Target, the BACK domain of rat galectin-3-binding protein: PLELYEYAQATGDSVLEDLCVQFLAWNFEPLTQAEAWLSVPNALIQALLPKSELAVSSELDLLKAVDQWSTATGASHGDVERLVEQIRFPMMLPQELFELQ

Starting design, a 93-residue minibinder: SAAEEAAANRRIAPLELVIWQRILAAHRRAFEENRPRMSPEERGLFEEMIRVHSQIIAFLERNSDVEAPELRRLMEQALSAWNRVMDYVERHH

In silico complex, binder last:
């Protein structure tokens, strides 16, 4: 899946790229535990973190994975904060629950 | 190692704070926008949810131990309070 993502990005195939990101979001925990996690490109982590489908056991585990990635890649603390700001949290109350849909 | 985990937790604590500040801001916005239409019971549930979320932020502002049992208890209370709000809203809206 990572190789397929890299192929899609290199060829400009945005449909395939989105499918790869979706697959990786669904399989996020195995991805963060693989050696390849520490070399995931910034563009991919930026695409993954906002996905509502992101499969993690806990928000702490997610932050530990992001910390491991940032340590390995040398991302600045400010860059990491901006990434964390993009994560969608399940405990946010949806506005539409107060507005009939 | 334990030392490496403690150092990682100190780096993570500010990130936890960012997350909980965003959650609390969303709850406060929802409360203020909908407050005139809320029953006294619904308002009370929202106020309790906001109070517990505020306690999490206060803890993280003074303590970098993201694995502390007190923080875990506060997070569990926040989830419980959030669930009570969601249950109420779902049944009445």
């Amino acid at each position: 899946p990572l190789e397929l993502y890299e192929y899609a990005q290199a060829t400009g195939d945005s449909v395939l790229e989105d499918l790869c990101v979706q697959f990786l979001a669904w399989n996020f925990e195995p991805l963060t535990q693989a050696e390849a996690w520490l070399s995931v490109p910034n563009a991919l982590i930026q695409a993954l973190l906002p996905k509502s489908e992101l499969a993690v056991s806990s928000e702490l585990d997610l932050l530990k994975a992001v910390d491991q990635w940032s340590t390995a890649t040398g991302a600045s603390h400010g860059d990491v904060e901006r990434l964390v700001e993009q994560i969608r949290f399940p405990m946010m109350l949806p506005q539409e629950l107060f507005e009939l849909q | 190692s334990a030392a490496e985990e403690a150092a990682a937790n100190r780096r993570i604590a500010p990130l936890e704070l960012v997350i909980w500040q965003r959650i609390l801001a969303a709850h406060r916005r929802a409360f203020e926008e909908n407050r005139p239409r809320m029953s006294p019971e619904e308002r009370g549930l929202f106020e309790e949810m906001i109070r517990v979320h505020s306690q999490i932020i206060a803890f993280l502002e003074r303590n970098s131990d993201v694995e502390a049992p007190e923080l875990r208890r506060l997070m569990e209370q926040a989830l419980s309070a959030w669930n009570r709000v969601m249950d109420y809203v779902e049944r009445h809206h």

The site is mostly helical. Target L60, L63, V80 and V84 form a hydrophobic patch bordered by charged E59, K64, D67, E81 and E85, and a second nonpolar surface runs from target P90 to F98. The binder lays helix 1 across both, with support from helices 2 and 3. All structures and outcomes are computational predictions, untested by experiment.

## Candidate 1: W20->R

Binder W20, in helix 1, rests against target M91. Applied to the starting design, W20->R is predicted to favor binding. The arginine forms a salt bridge with target E59, which may offset the nearby negative charge of binder E16. Binder I19 and I23 also gain contact with target M92. This candidate becomes the current lead.

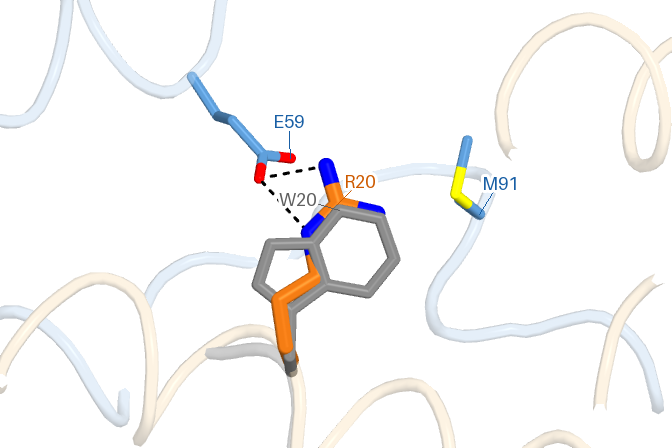
W20->R beside target E59 and M91, with the old side chain gray, the new one orange and target residues blue. Only one of the repeated predictions is pictured each time, with dashes for its possible hydrogen bonds; a bond that most other predictions lack is treated as absent in the text.

## Candidate 2: I12->L

Binder I12, in helix 1, touches target L63, K64 and D67. In the prediction, I12->L probably impairs binding. Leucine keeps those partners, but binder E16 loses target L60, so the different branching may shift the helix.

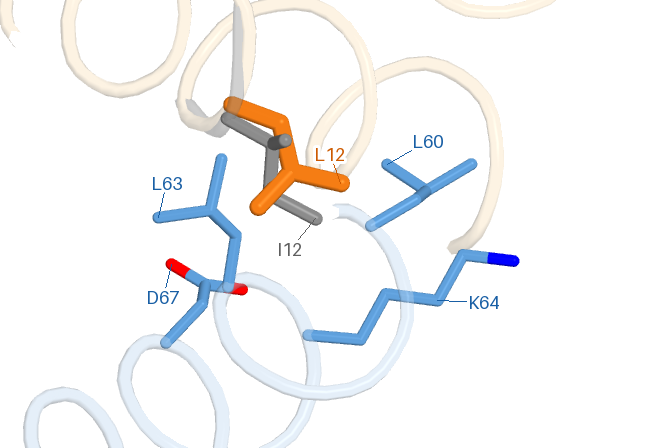
I12->L among target L60, L63, K64 and D67.

## Candidate 3: L15->A and I19->T

In helix 1, binder L15 contacts target L63, V80, E81 and V84, while binder I19 contacts target L63, V84, F89 and M92. With both changes, the binder is expected to bind far more weakly than the current lead. No reliable bound arrangement emerges. Smaller side chains probably leave the hydrophobic patch underfilled, though neither change is tested alone.

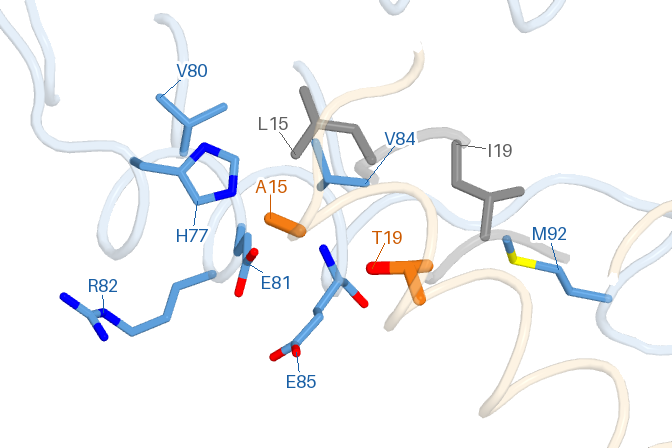
L15->A and I19->T, overlaid on the current lead's pose near target V80, V84 and M92.

## Candidate 4: L15->I

Binder L15 spans target L63, V80, E81 and V84. The computed consequence of L15->I is weakened binding. Isoleucine retains target L63 and V84 but loses V80 and E81, suggesting that leucine's shape matters as well as its hydrophobicity.

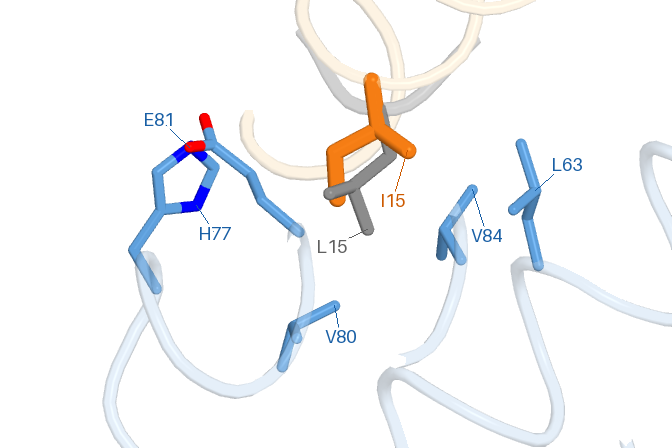
L15->I with target L63, V80, E81 and V84.

## Candidate 5: L15->R and S54->A

Binder L15 sits on the hydrophobic patch, whereas binder S54, in helix 2, has no lasting target contact. Together, the changes greatly weaken predicted binding. The binder's placement becomes uncertain. A charge on the nonpolar patch is a plausible cause, but S54->A may contribute.

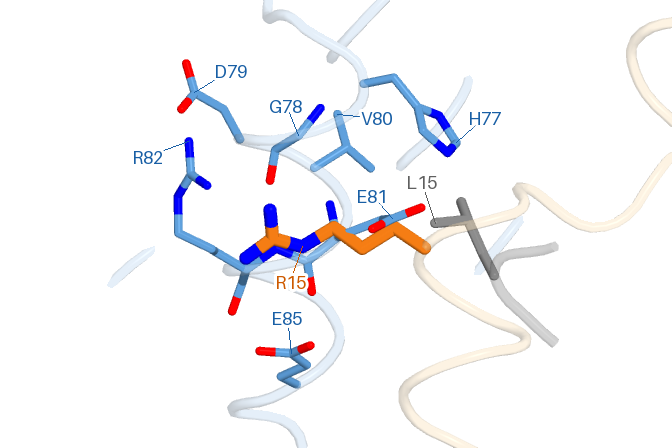
L15->R, superposed on the current lead's pose near target V80, E81 and E85.

## Candidate 6: I12->K and L15->D

Binder I12 and L15 both lean on target L63. Applied to the current lead, this pair of changes strongly disfavors modelled binding. No dependable complex results. Although lysine could in principle pair with target D67, burying charges around target L63 probably costs too much.

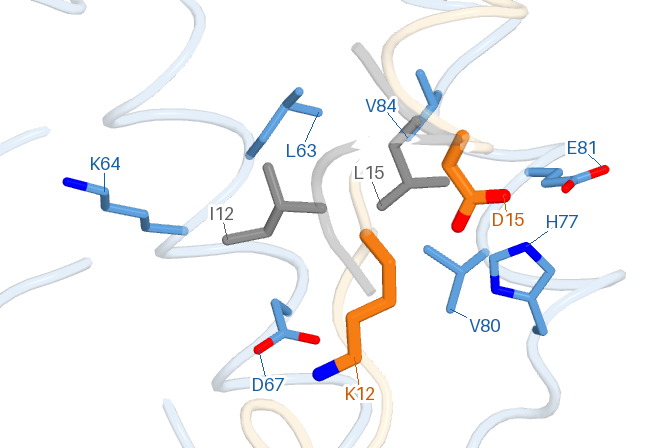
I12->K and L15->D, placed on the current lead's pose near target L63, D67, E81 and V84.

## Candidate 7: I12->Y and I23->W

Binder I12 meets target L63, K64 and D67, and binder I23, further along helix 1, meets target M91 and M92. The calculation indicates that these changes probably impair binding severely. The binder finds no well-defined position. Either aromatic ring, or both, may be too bulky.

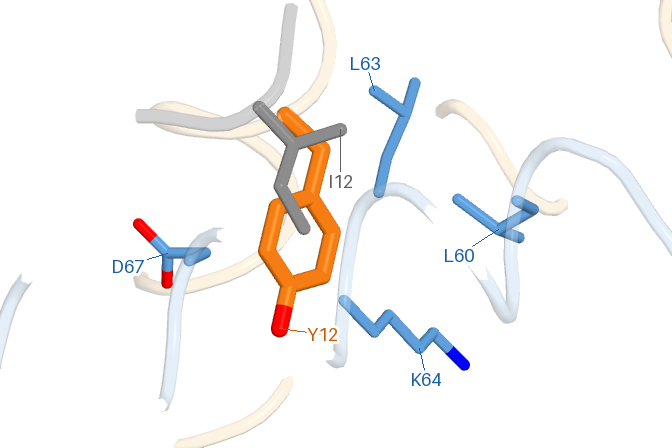
I12->Y beside target L60, L63, K64 and D67.

## Candidate 8: L15->H

Binder L15 lies among target L63, V80, E81 and V84. With L15->H, the binder is predicted to bind much more weakly than the current lead. This change alone leaves the complex unresolved, probably because a polar ring substitutes poorly for leucine on a largely aliphatic surface.

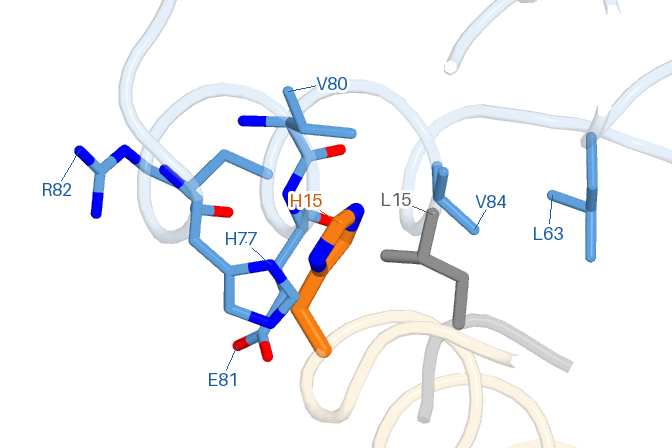
L15->H, overlaid on the current lead's pose near target L63, V80, E81 and V84.

## Candidate 9: I19->R

Binder I19 nestles against target L63, V84, F89 and M92. The expected consequence of I19->R is greatly weakened binding. Arginine keeps target F89 and forms a salt bridge with target E59, but gives up the other partners. The charge pair apparently cannot repay the lost hydrophobic contact.

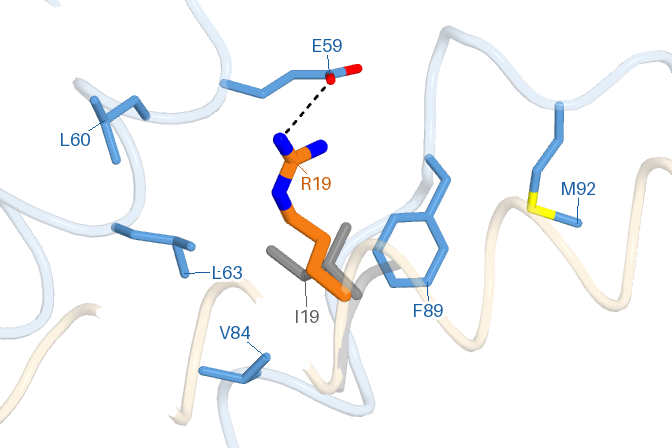
I19->R among target E59, L63, V84, F89 and M92.

## Candidate 10: N34->R

Binder N34, late in helix 1, hydrogen-bonds to target Q95 and touches target F98. N34->R sharply weakens predicted binding. Arginine loses both interactions and only grazes target Q101, probably because it is too long to hold asparagine's geometry.

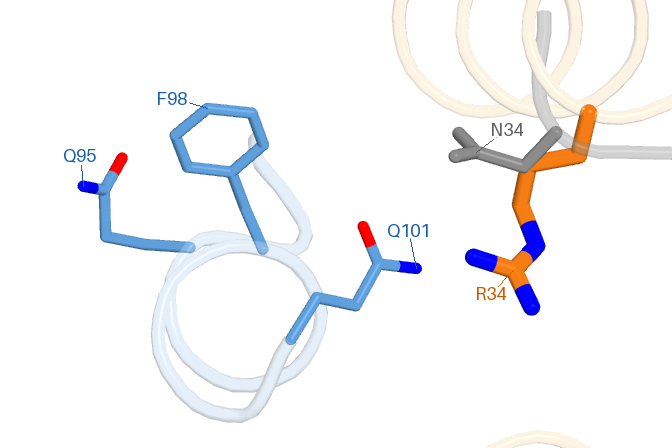
N34->R with target Q95, F98 and Q101.

## Candidate 11: H27->V and W82->M

Binder H27, in helix 1, hydrogen-bonds to the backbone of target M91 and contacts target P94. Binder W82, in helix 3, covers target P90, M91, P94 and L97. Applied to the current lead, the changes are computed to disfavor binding. Valine makes no persistent target contact, and methionine retains only target M91 and P94. Either loss could explain the result.

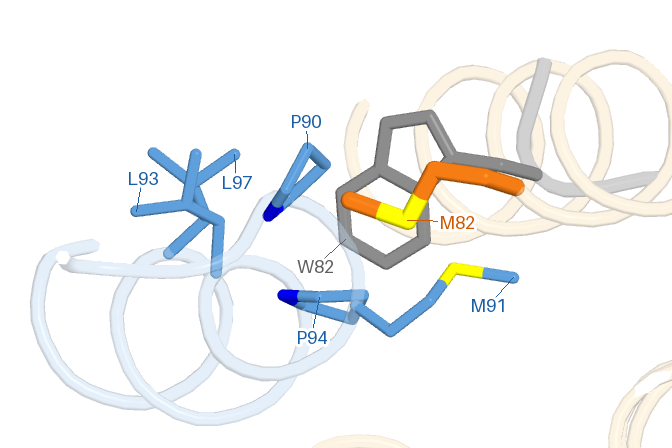
W82->M near target P90, M91, P94 and L97.

## Candidate 12: H27->K

Here binder H27, the partner of target M91 and P94, changes alone. As modelled, H27->K probably impairs binding severely. The binder cannot be placed reliably. A flexible, charged lysine may fail to reproduce the ring's combination of hydrogen bonding and close fit.

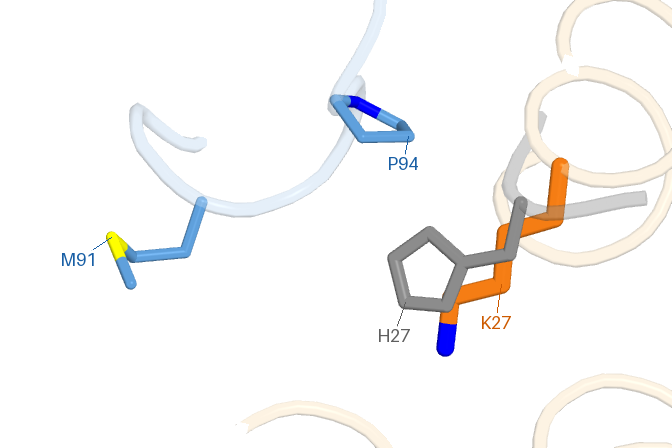
H27->K beside target M91 and P94.

## Candidate 13: M75->L

Binder M75, in helix 3, contacts target L60. With M75->L, the binder is expected to bind more strongly than the current lead. Leucine touches the same residue, so the contacts do not explain the gain, although its lower flexibility may help. The change joins W20->R in the current lead.

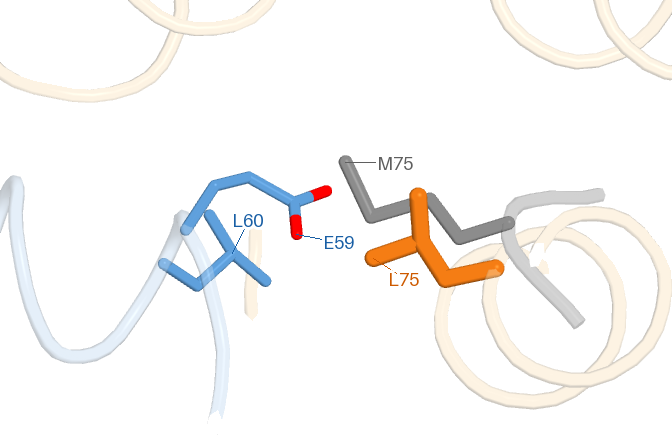
M75->L with target E59 and L60.

## Candidate 14: H53->V

Binder H53, in helix 2, only brushes target M91. The predicted consequence of H53->V is much weaker binding. No trustworthy bound structure is obtained. So slight a contact hardly explains this, and histidine may instead support the binder's own helical bundle.

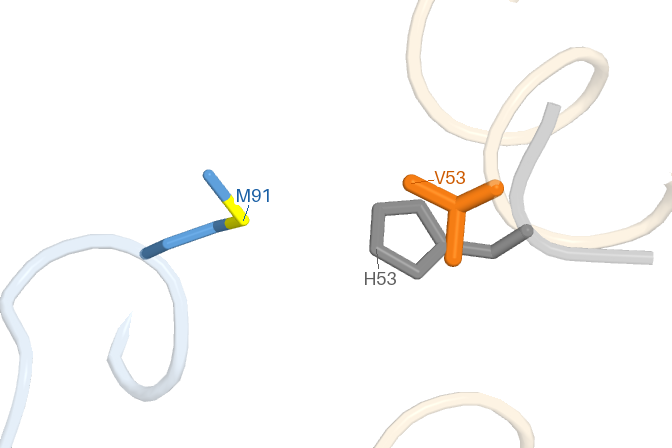
H53->V, superposed on the current lead's pose near target M91.

## Candidate 15: V18->R and H93->R

Binder V18, in helix 1, has no stable target partner, while the binder's C-terminal H93 touches and hydrogen-bonds to target Q101. Together, the changes greatly improve predicted binding. Binder R18 forms a salt bridge with target E85. Binder R93 hydrogen-bonds to the backbone of target L97 and lies against target F98. Both long side chains appear to extend the interface at its edges, but their contributions cannot be separated. Both enter the current lead.

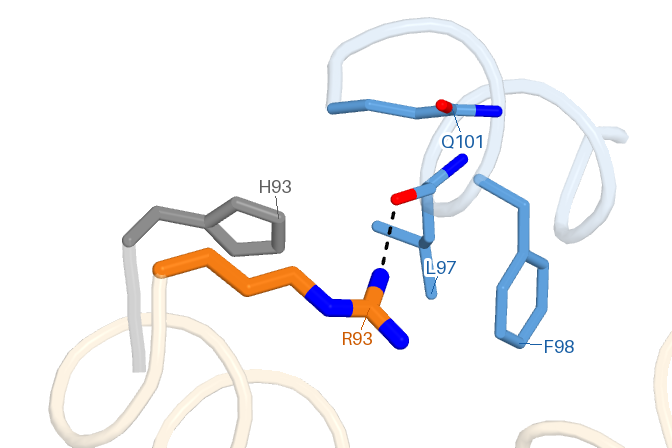
H93->R with target L97, F98 and Q101.

## Candidate 16: F46->Y

Binder F46, in helix 2, rests on target P94 and F98. Applied to the current lead, F46->Y is predicted to be roughly binding-neutral. Tyrosine only skims those residues, and binder M86 and R93 lose their hold on the same region. New contacts from binder E42 and V89 to target Q101 may compensate. The change is not carried forward.

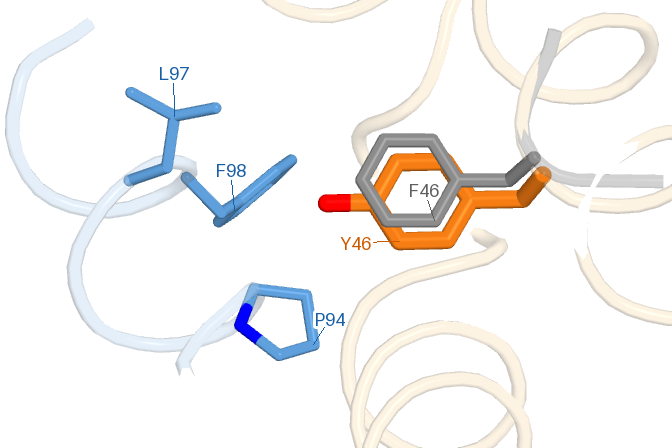
F46->Y near target P94, L97 and F98.

## The best design and what the predictions favor

Candidate 15 is the best overall. It carries V18->R, W20->R, M75->L and H93->R, and its predicted binding is far better than that of the starting design.

Final sequence: SAAEEAAANRRIAPLELRIRQRILAAHRRAFEENRPRMSPEERGLFEEMIRVHSQIIAFLERNSDVEAPELRRLLEQALSAWNRVMDYVERHR

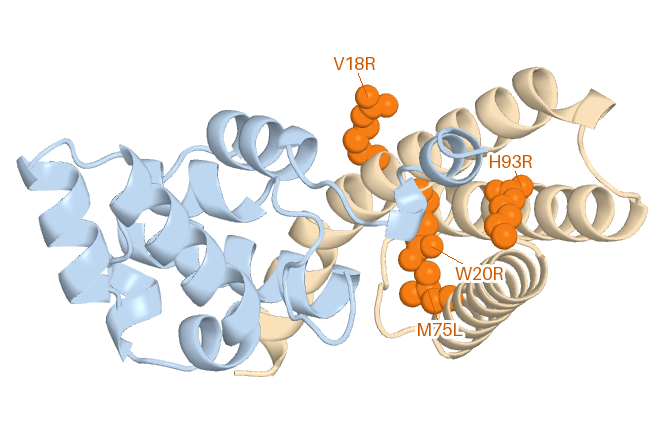
The final complex, with the target pale blue, the binder pale orange and side chains that differ from the start as orange spheres.

The predictions favor an aliphatic face on helix 1, with binder I12, L15 and I19 covering the patch around target L63 and V84, and binder L75 meeting target L60. Shape matters here, since even exchanging leucine and isoleucine at binder position 12 or 15 is unfavorable. On the target surface from P90 to F98, they favor keeping the hydrogen bonds of binder H27 and N34, and retaining binder H53. Support for binder I23 and W82 comes only from paired changes.

Positive charge is favored at the rim, where binder R20 reaches target E59 and, as a jointly tested pair, binder R18 and R93 reach target E85 and the backbone of target L97. The predictions argue against charged or polar side chains on the hydrophobic patch, against shrinking or enlarging pairs of closely fitted residues, and against replacing binder H27 or N34 with a long basic side chain.